The target is a DUF2513 domain-containing protein from Eubacteriales.

Target sequence: MERDAKQTVLLAIYTEYQKDIPDMENAIKAANLGLEKNVFKVALDKLENEGLINGVEFRRGGNTAIPLTALTTYIKITPIGIRYVEDKLNIDGASTGEQKVKGLLSRFTEWGWEQLKDVAARTLAEMAKN

Starting binder sequence: QDEKILNRAIKELEKEYRIFKNFMKLIKKTVKEMKKNNKNGGLADLLEELLDQFEKDMKKAYKRLMKSLKKLLKKAKKKKR

Predicted complex (target, then binder):
Amino acid sequence: MERDAKQTVLLAIYTEYQKDIPDMENAIKAANLGLEKNVFKVALDKLENEGLINGVEFRRGGNTAIPLTALTTYIKITPIGIRYVEDKLNIDGASTGEQKVKGLLSRFTEWGWEQLKDVAARTLAEMAKN
Amino acid sequence: QDEKILNRAIKELEKEYRIFKNFMKLIKKTVKEMKKNNKNGGLADLLEELLDQFEKDMKKAYKRLMKSLKKLLKKAKKKKR
Repeated sequence: MERDAKQTVLLAIYTEYQKDIPDMENAIKAANLGLEKNVFKVALDKLENEGLINGVEFRRGGNTAIPLTALTTYIKITPIGIRYVEDKLNIDGASTGEQKVKGLLSRFTEWGWEQLKDVAARTLAEMAKN
Repeated sequence: QDEKILNRAIKELEKEYRIFKNFMKLIKKTVKEMKKNNKNGGLADLLEELLDQFEKDMKKAYKRLMKSLKKLLKKAKKKKR
């Protein structure tokens, strides 16, 4: 039940999208999301391949599946990506940006508590196997 | 075995908390910008209060769990084996 890096990046893009003037380059960075750089780049690659975002500019090397760079300046969340987030988090798409952020906060807080409990439960279960 | 399991749990908890903190900063920044662009700031003010309270509560829960895991790790290191 580890949080999916792909989902974390998508939620961050969705949150920034709620601003009147999003600034994806400055908001959507590995460091800002607490993610390792290669994990972050792969997450962006997966999100774009799945049609949830577009506009990432990748540069690729010949000997690795991991992109060399991933430029986030022109990232946009797609209608499919918006629908995915709003369906998963039960956010009313007709609501205002502030109401959408309220819904996101409510779900993220519930998710945060579940992650703490999950770490504790999984740890105890693994120790009991020994 | 317990030492390896506990080290993994501690690292995982640190990672989850770091992601949580950074995402909360993003939400706070977004709410502040929405407040600047919207004269009706009642909901935005409430969101700022809720964010502050939630961060405080989550930090407390994180610290308690981390302290417990580190205490168990210390006990596991004292076992010969």

Every structure and every effect on binding described here is computed, not measured.

## Variant 1

We begin with the binder mutations L47->F/L69->M, which come out behind in the prediction. Both lie in helix 2, where L47 rests against the target's K102 and L69 only grazes its T123. The variant yields no reliable bound structure, so the cause is unclear, and we keep the starting design as the parent sequence.

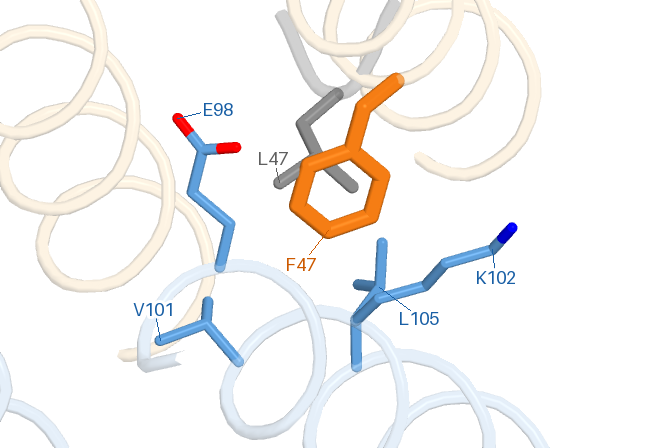
L47->F near target E98, V101, K102 and L105, with the old side chain gray, the new one orange and the target blue. Throughout, dashed lines are the polar contacts of just the one model drawn; the text counts only contacts that most of the models share.

## Variant 2

T30->E, in helix 1, comes out far behind in the prediction. The threonine sits against the target's T15 and K19. Glutamate might seem a good partner for that lysine, but the complex can no longer be modelled with confidence. A longer, charged side chain probably does not fit here.

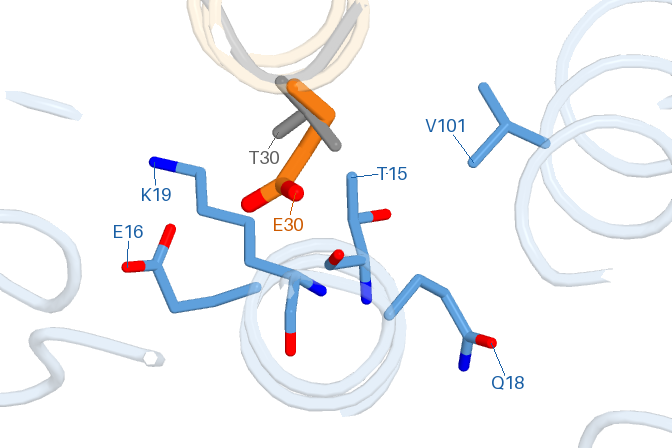
T30->E, overlaid on the parent's pose, near target T15, K19 and V101.

## Variant 3

With A9->G, the prediction puts the variant far ahead. The alanine in helix 1 leans on the target's T123, whereas glycine only brushes T123 and V119. The gains appear nearby: binder E12 now reaches target V119, and binder L13 meets L116 and V119. Removing a methyl group seems to let the helix settle closer. This becomes the parent sequence.

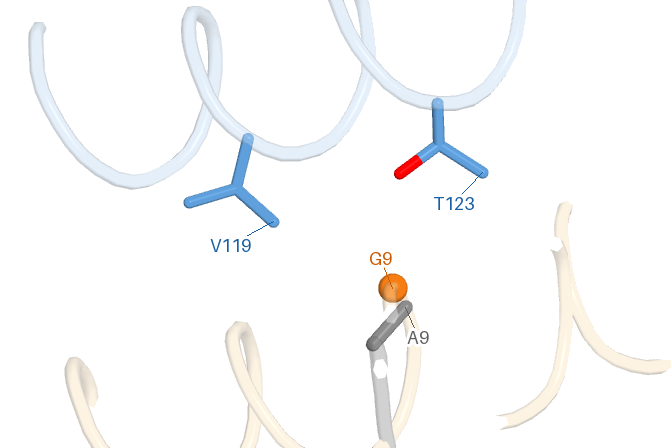
A9->G beside target V119 and T123.

## Variant 4

L50->E/F54->S comes out ahead in the prediction. Where leucine merely touches the target's K102, glutamate forms a salt bridge with it. One turn along helix 2, serine gives up phenylalanine's contact with target L105 but hydrogen-bonds to T109, which binder F20 stops touching. Both new residues find polar partners, so either could be responsible. We carry both forward.

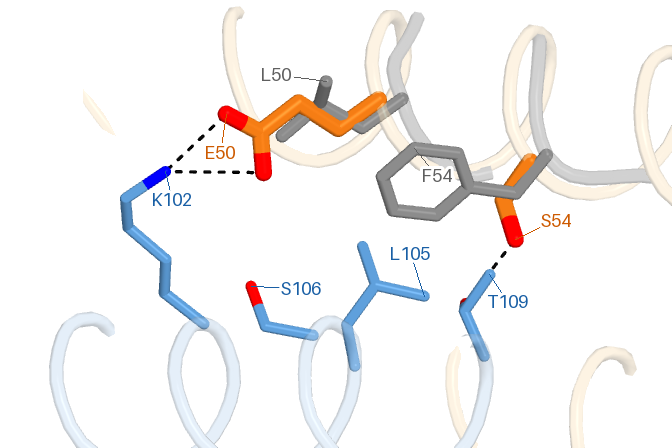
L50->E/F54->S with target K102, L105, S106 and T109.

## Variant 5

The prediction places L13->T/N22->W/N37->S behind the parent sequence. Threonine barely reaches the target's L116 and V119, which leucine covers well. Tryptophan adds target A12 and A27 to the asparagine's contacts with N32 and L33, and serine preserves a hydrogen bond to target D20. Binder F20, T30 and S54 also lose contacts. The thinner packing at position 13 may outweigh the gains, though these mutations cannot be separated.

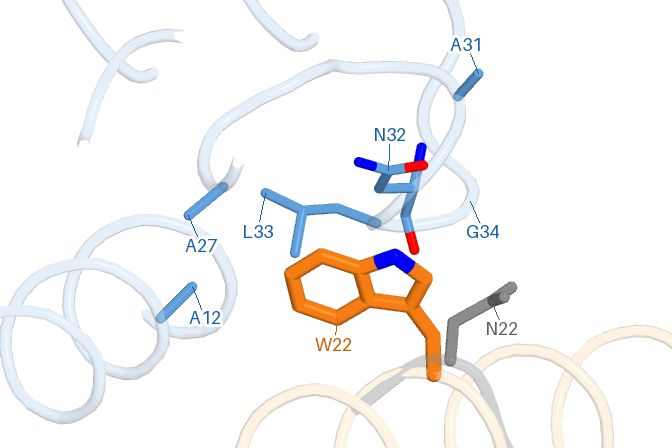
N22->W among target A12, A27, N32 and L33.

## Variant 6

E16->Y/L43->R comes out behind in the prediction. Tyrosine trades a salt bridge with the target's R3 for packing on W111 and V119, while staying against Q115. In helix 2, leucine lies along target E98 and Q99, but arginine only skims T96 and E98 and makes no salt bridge. Either loss could account for the result.

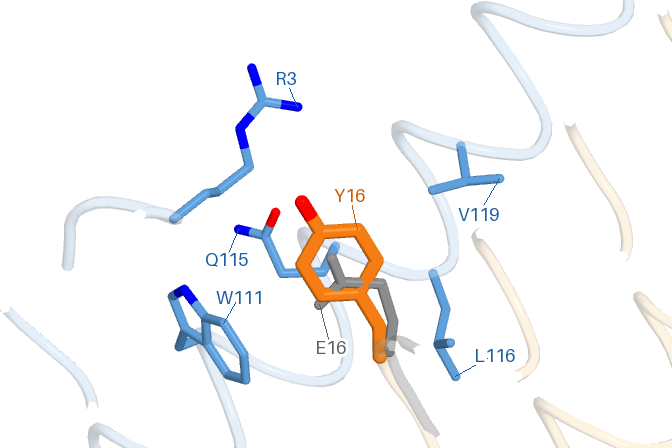
E16->Y near target R3, W111, Q115 and V119.

## Variant 7

For I5->L/I19->T, both in helix 1, the predicted result is behind the parent sequence. Leucine keeps the target's E126 and M127 but loses T123. I19 lightly touches target T8, L33, G34, L35 and F108, and the smaller, polar threonine retains only a trace of L33. Even loose hydrophobic contacts may be worth keeping.

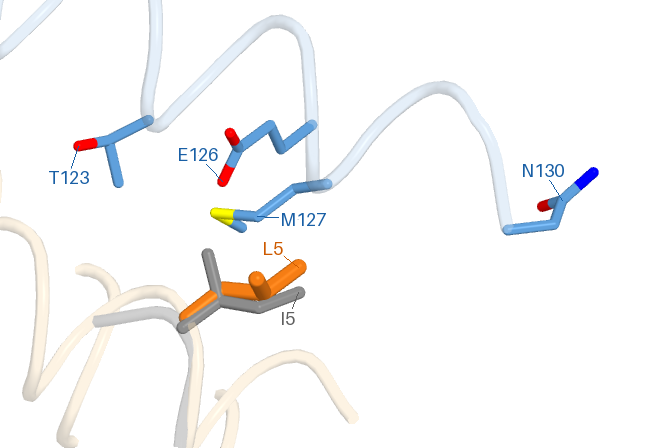
I5->L beside target T123, E126 and M127.

## Variant 8

N37->K/E50->Y lands behind in the prediction. Lysine turns a hydrogen bond with the target's D20 into a salt bridge. Tyrosine, however, abandons the salt bridge with target K102 to lie on L105 and S106, and binder S54 loses its hold on T109. The bulky ring plausibly disturbs both polar links on helix 2.

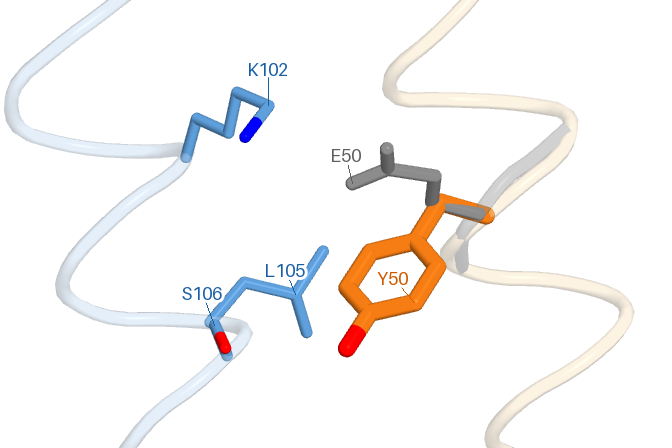
E50->Y with target K102, L105 and S106.

## Variant 9

L26->F comes out about level in the prediction. The ring keeps leucine's contacts with the target's A12 and T15 and extends to A27, I28 and L33. Binder E33 gains a salt bridge to target K19, while binder I27 loses target L105. There is evidently room for an aromatic residue, but more contact brings no clear benefit, and the parent sequence stays.

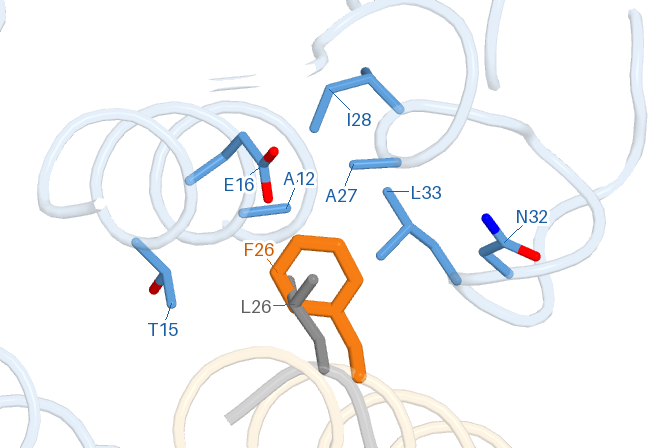
L26->F among target A12, T15, A27, I28 and L33.

## Variant 10

The combination L6->Q/L13->I/L43->Y comes out behind in the prediction. Glutamine largely lets go of the target's M127, a natural partner for leucine. Isoleucine keeps target L116 and V119 and adds A120, and tyrosine stays on E98 and Q99. Elsewhere, the far end of helix 2 gains contacts as binder I5, S54 and M58 lose some. The polar residue at position 6 is a reasonable suspect, but it is not tested alone.

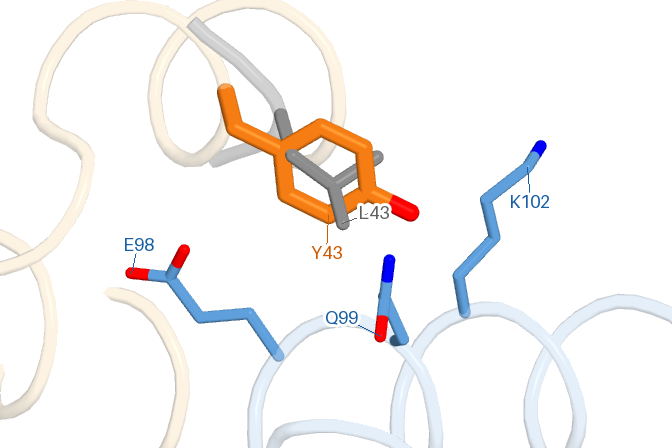
L43->Y next to target E98, Q99 and K102.

## Variant 11

L13->P/L72->F falls far behind in the prediction. Proline keeps the target's V119 but loses L116, and it cannot donate the backbone hydrogen bond that a helix needs. Binder D2 and I5 also lose contacts, which would fit a distorted helix 1. Phenylalanine sits more firmly on target L124 than leucine does, apparently without compensating.

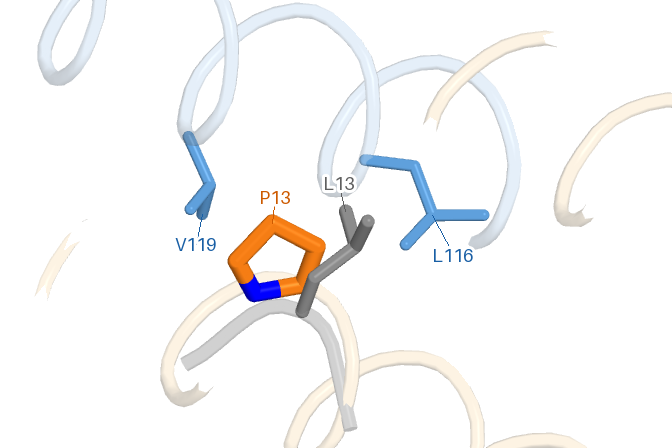
L13->P beside target L116 and V119.

## Variant 12

With F23->M, the prediction is essentially even with the parent sequence. Like phenylalanine, methionine nestles against the target's L11, A12 and F108, and it also reaches T8. This pocket seems to need hydrophobic bulk more than a ring as such. We keep F23.

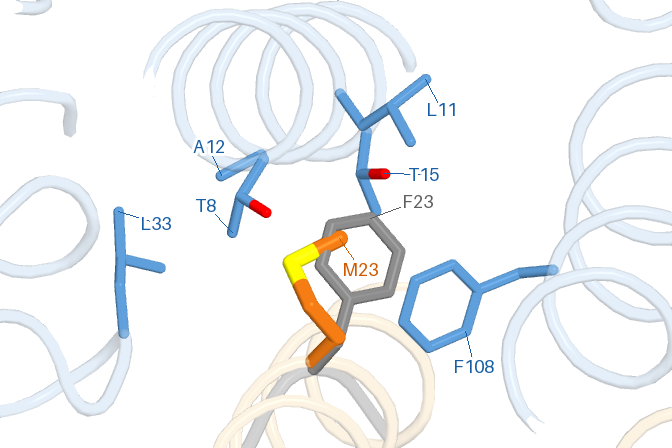
F23->M among target T8, L11, A12 and F108.

## Variant 13

F20->S/E50->M comes out behind in the prediction. Serine still touches the target's F108 and adds a hydrogen bond to R3, but offers much less nonpolar surface than phenylalanine. Methionine lies against target K102 and L105 with no salt bridge. As with tyrosine at position 50, losing the charge accompanies a poorer result, although each time another mutation is present.

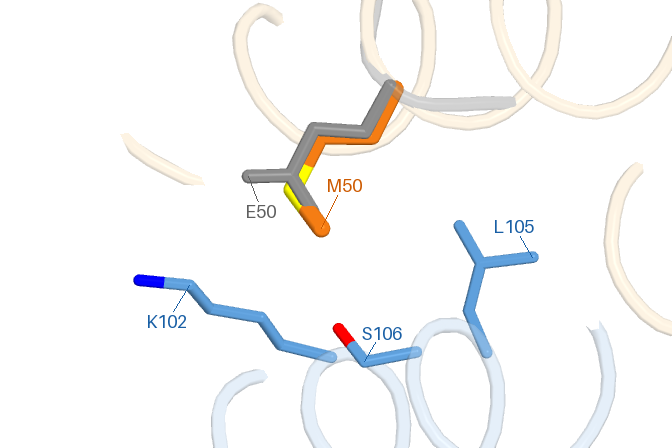
E50->M with target K102, L105 and S106.

## Variant 14

The prediction leaves L26->M/M34->D far behind. At position 26, methionine slips off the target's A12 and T15 and touches L33 instead. At position 34, the original methionine spreads across target Q18, G97, E98 and V101, whereas aspartate loses that packing and puts a negative charge near E98. Repulsion on top of lost packing is a likely explanation.

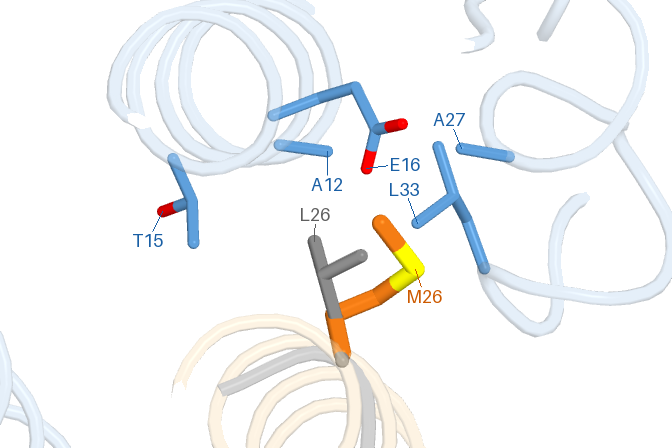
L26->M near target A12, T15 and L33.

## Variant 15

L26->F/E33->D/A61->L comes out ahead in the prediction. Phenylalanine again extends to the target's A27, I28 and L33. Aspartate keeps glutamate's contact with target K19 and forms a salt bridge to it. In helix 2, alanine touches only target W113, while leucine also reaches L116 and K117. Since L26->F alone is level, the gain probably involves one or both of the other mutations. All three enter the parent sequence.

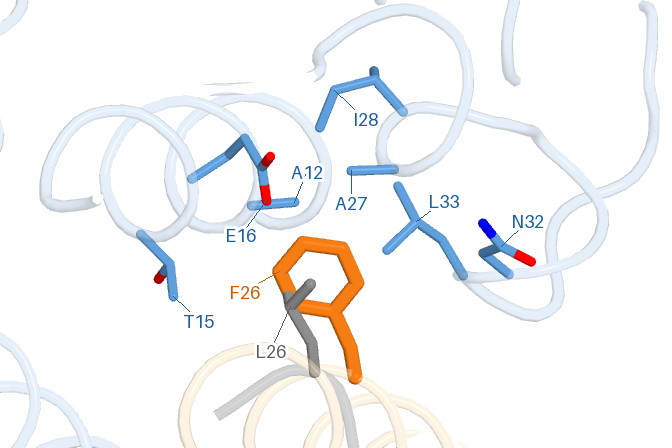
L26->F with target A12, T15, A27, I28 and L33.

## Variant 16

Q1->N/D33->E ends up behind in the prediction. Either amide at the binder's N-terminus only grazes the target's N130, and either acid at position 33 forms the salt bridge with target K19. The contacts do not explain the difference. We keep Q1 and D33.

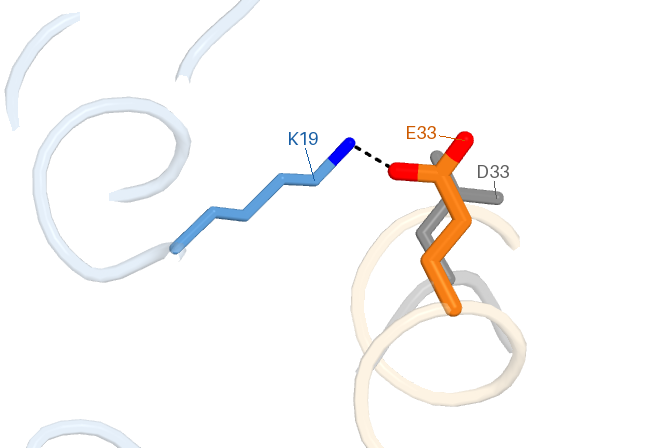
D33->E facing target K19.

## Variant 17

L47->I/M58->G, both in helix 2, comes out ahead in the prediction. Isoleucine keeps the target's K102 and adds E98. Methionine covers target T109, G112, W113 and L116, while glycine scarcely touches the last two. Binder F20 shifts from target F108 to W113, perhaps using the vacated space, and binder R18 and I19 gain contacts with target G34 and L35. Neither mutation is isolated, and we adopt both.

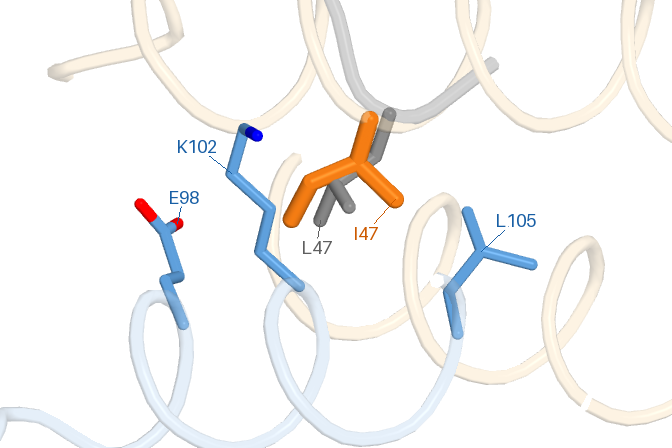
L47->I beside target E98, K102 and L105.

## What the target wants

The best design overall carries A9->G/L26->F/E33->D/L47->I/L50->E/F54->S/M58->G/A61->L. It comes out far ahead of the start in the prediction, with a confidently modelled interface.

Final binder sequence: QDEKILNRGIKELEKEYRIFKNFMKFIKKTVKDMKKNNKNGGLADLIEEELDQSEKDGKKLYKRLMKSLKKLLKKAKKKKR

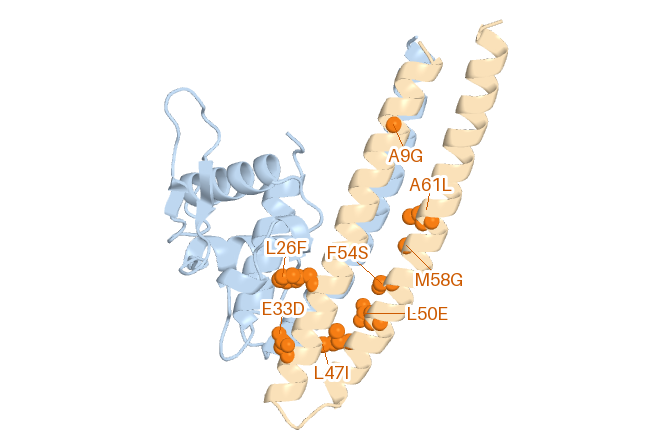
The final complex, with the target pale blue, the binder pale orange and the side chains that differ from the start as orange spheres.

The predictions favor a hydrophobic face along helix 1: binder I5 and L6 against target M127, L13 against L116 and V119, F20 against W113, and M34 against V101 and its neighbors. Position 23 accepts phenylalanine or methionine near target L11 and F108, and position 26 accepts leucine or phenylalanine near A12 and T15. On helix 2, the favored design places L43 and I47 by target E98, and L61 by W113 and L116.

Polar residues are favored where they have a partner: binder D33 with target K19, E50 with K102, and S54 with T109. Small size matters too. Glycine at position 9 is the clearest single predicted gain, and glycine at 58 belongs to a favorable pair.

The predictions argue most directly against glutamate at position 30. From combined mutations, they also caution against aspartate at 34, proline at 13, polar replacements for the hydrophobic residues of helix 1, and losing the acid at 50. Extra contacts alone do not ensure better predicted binding.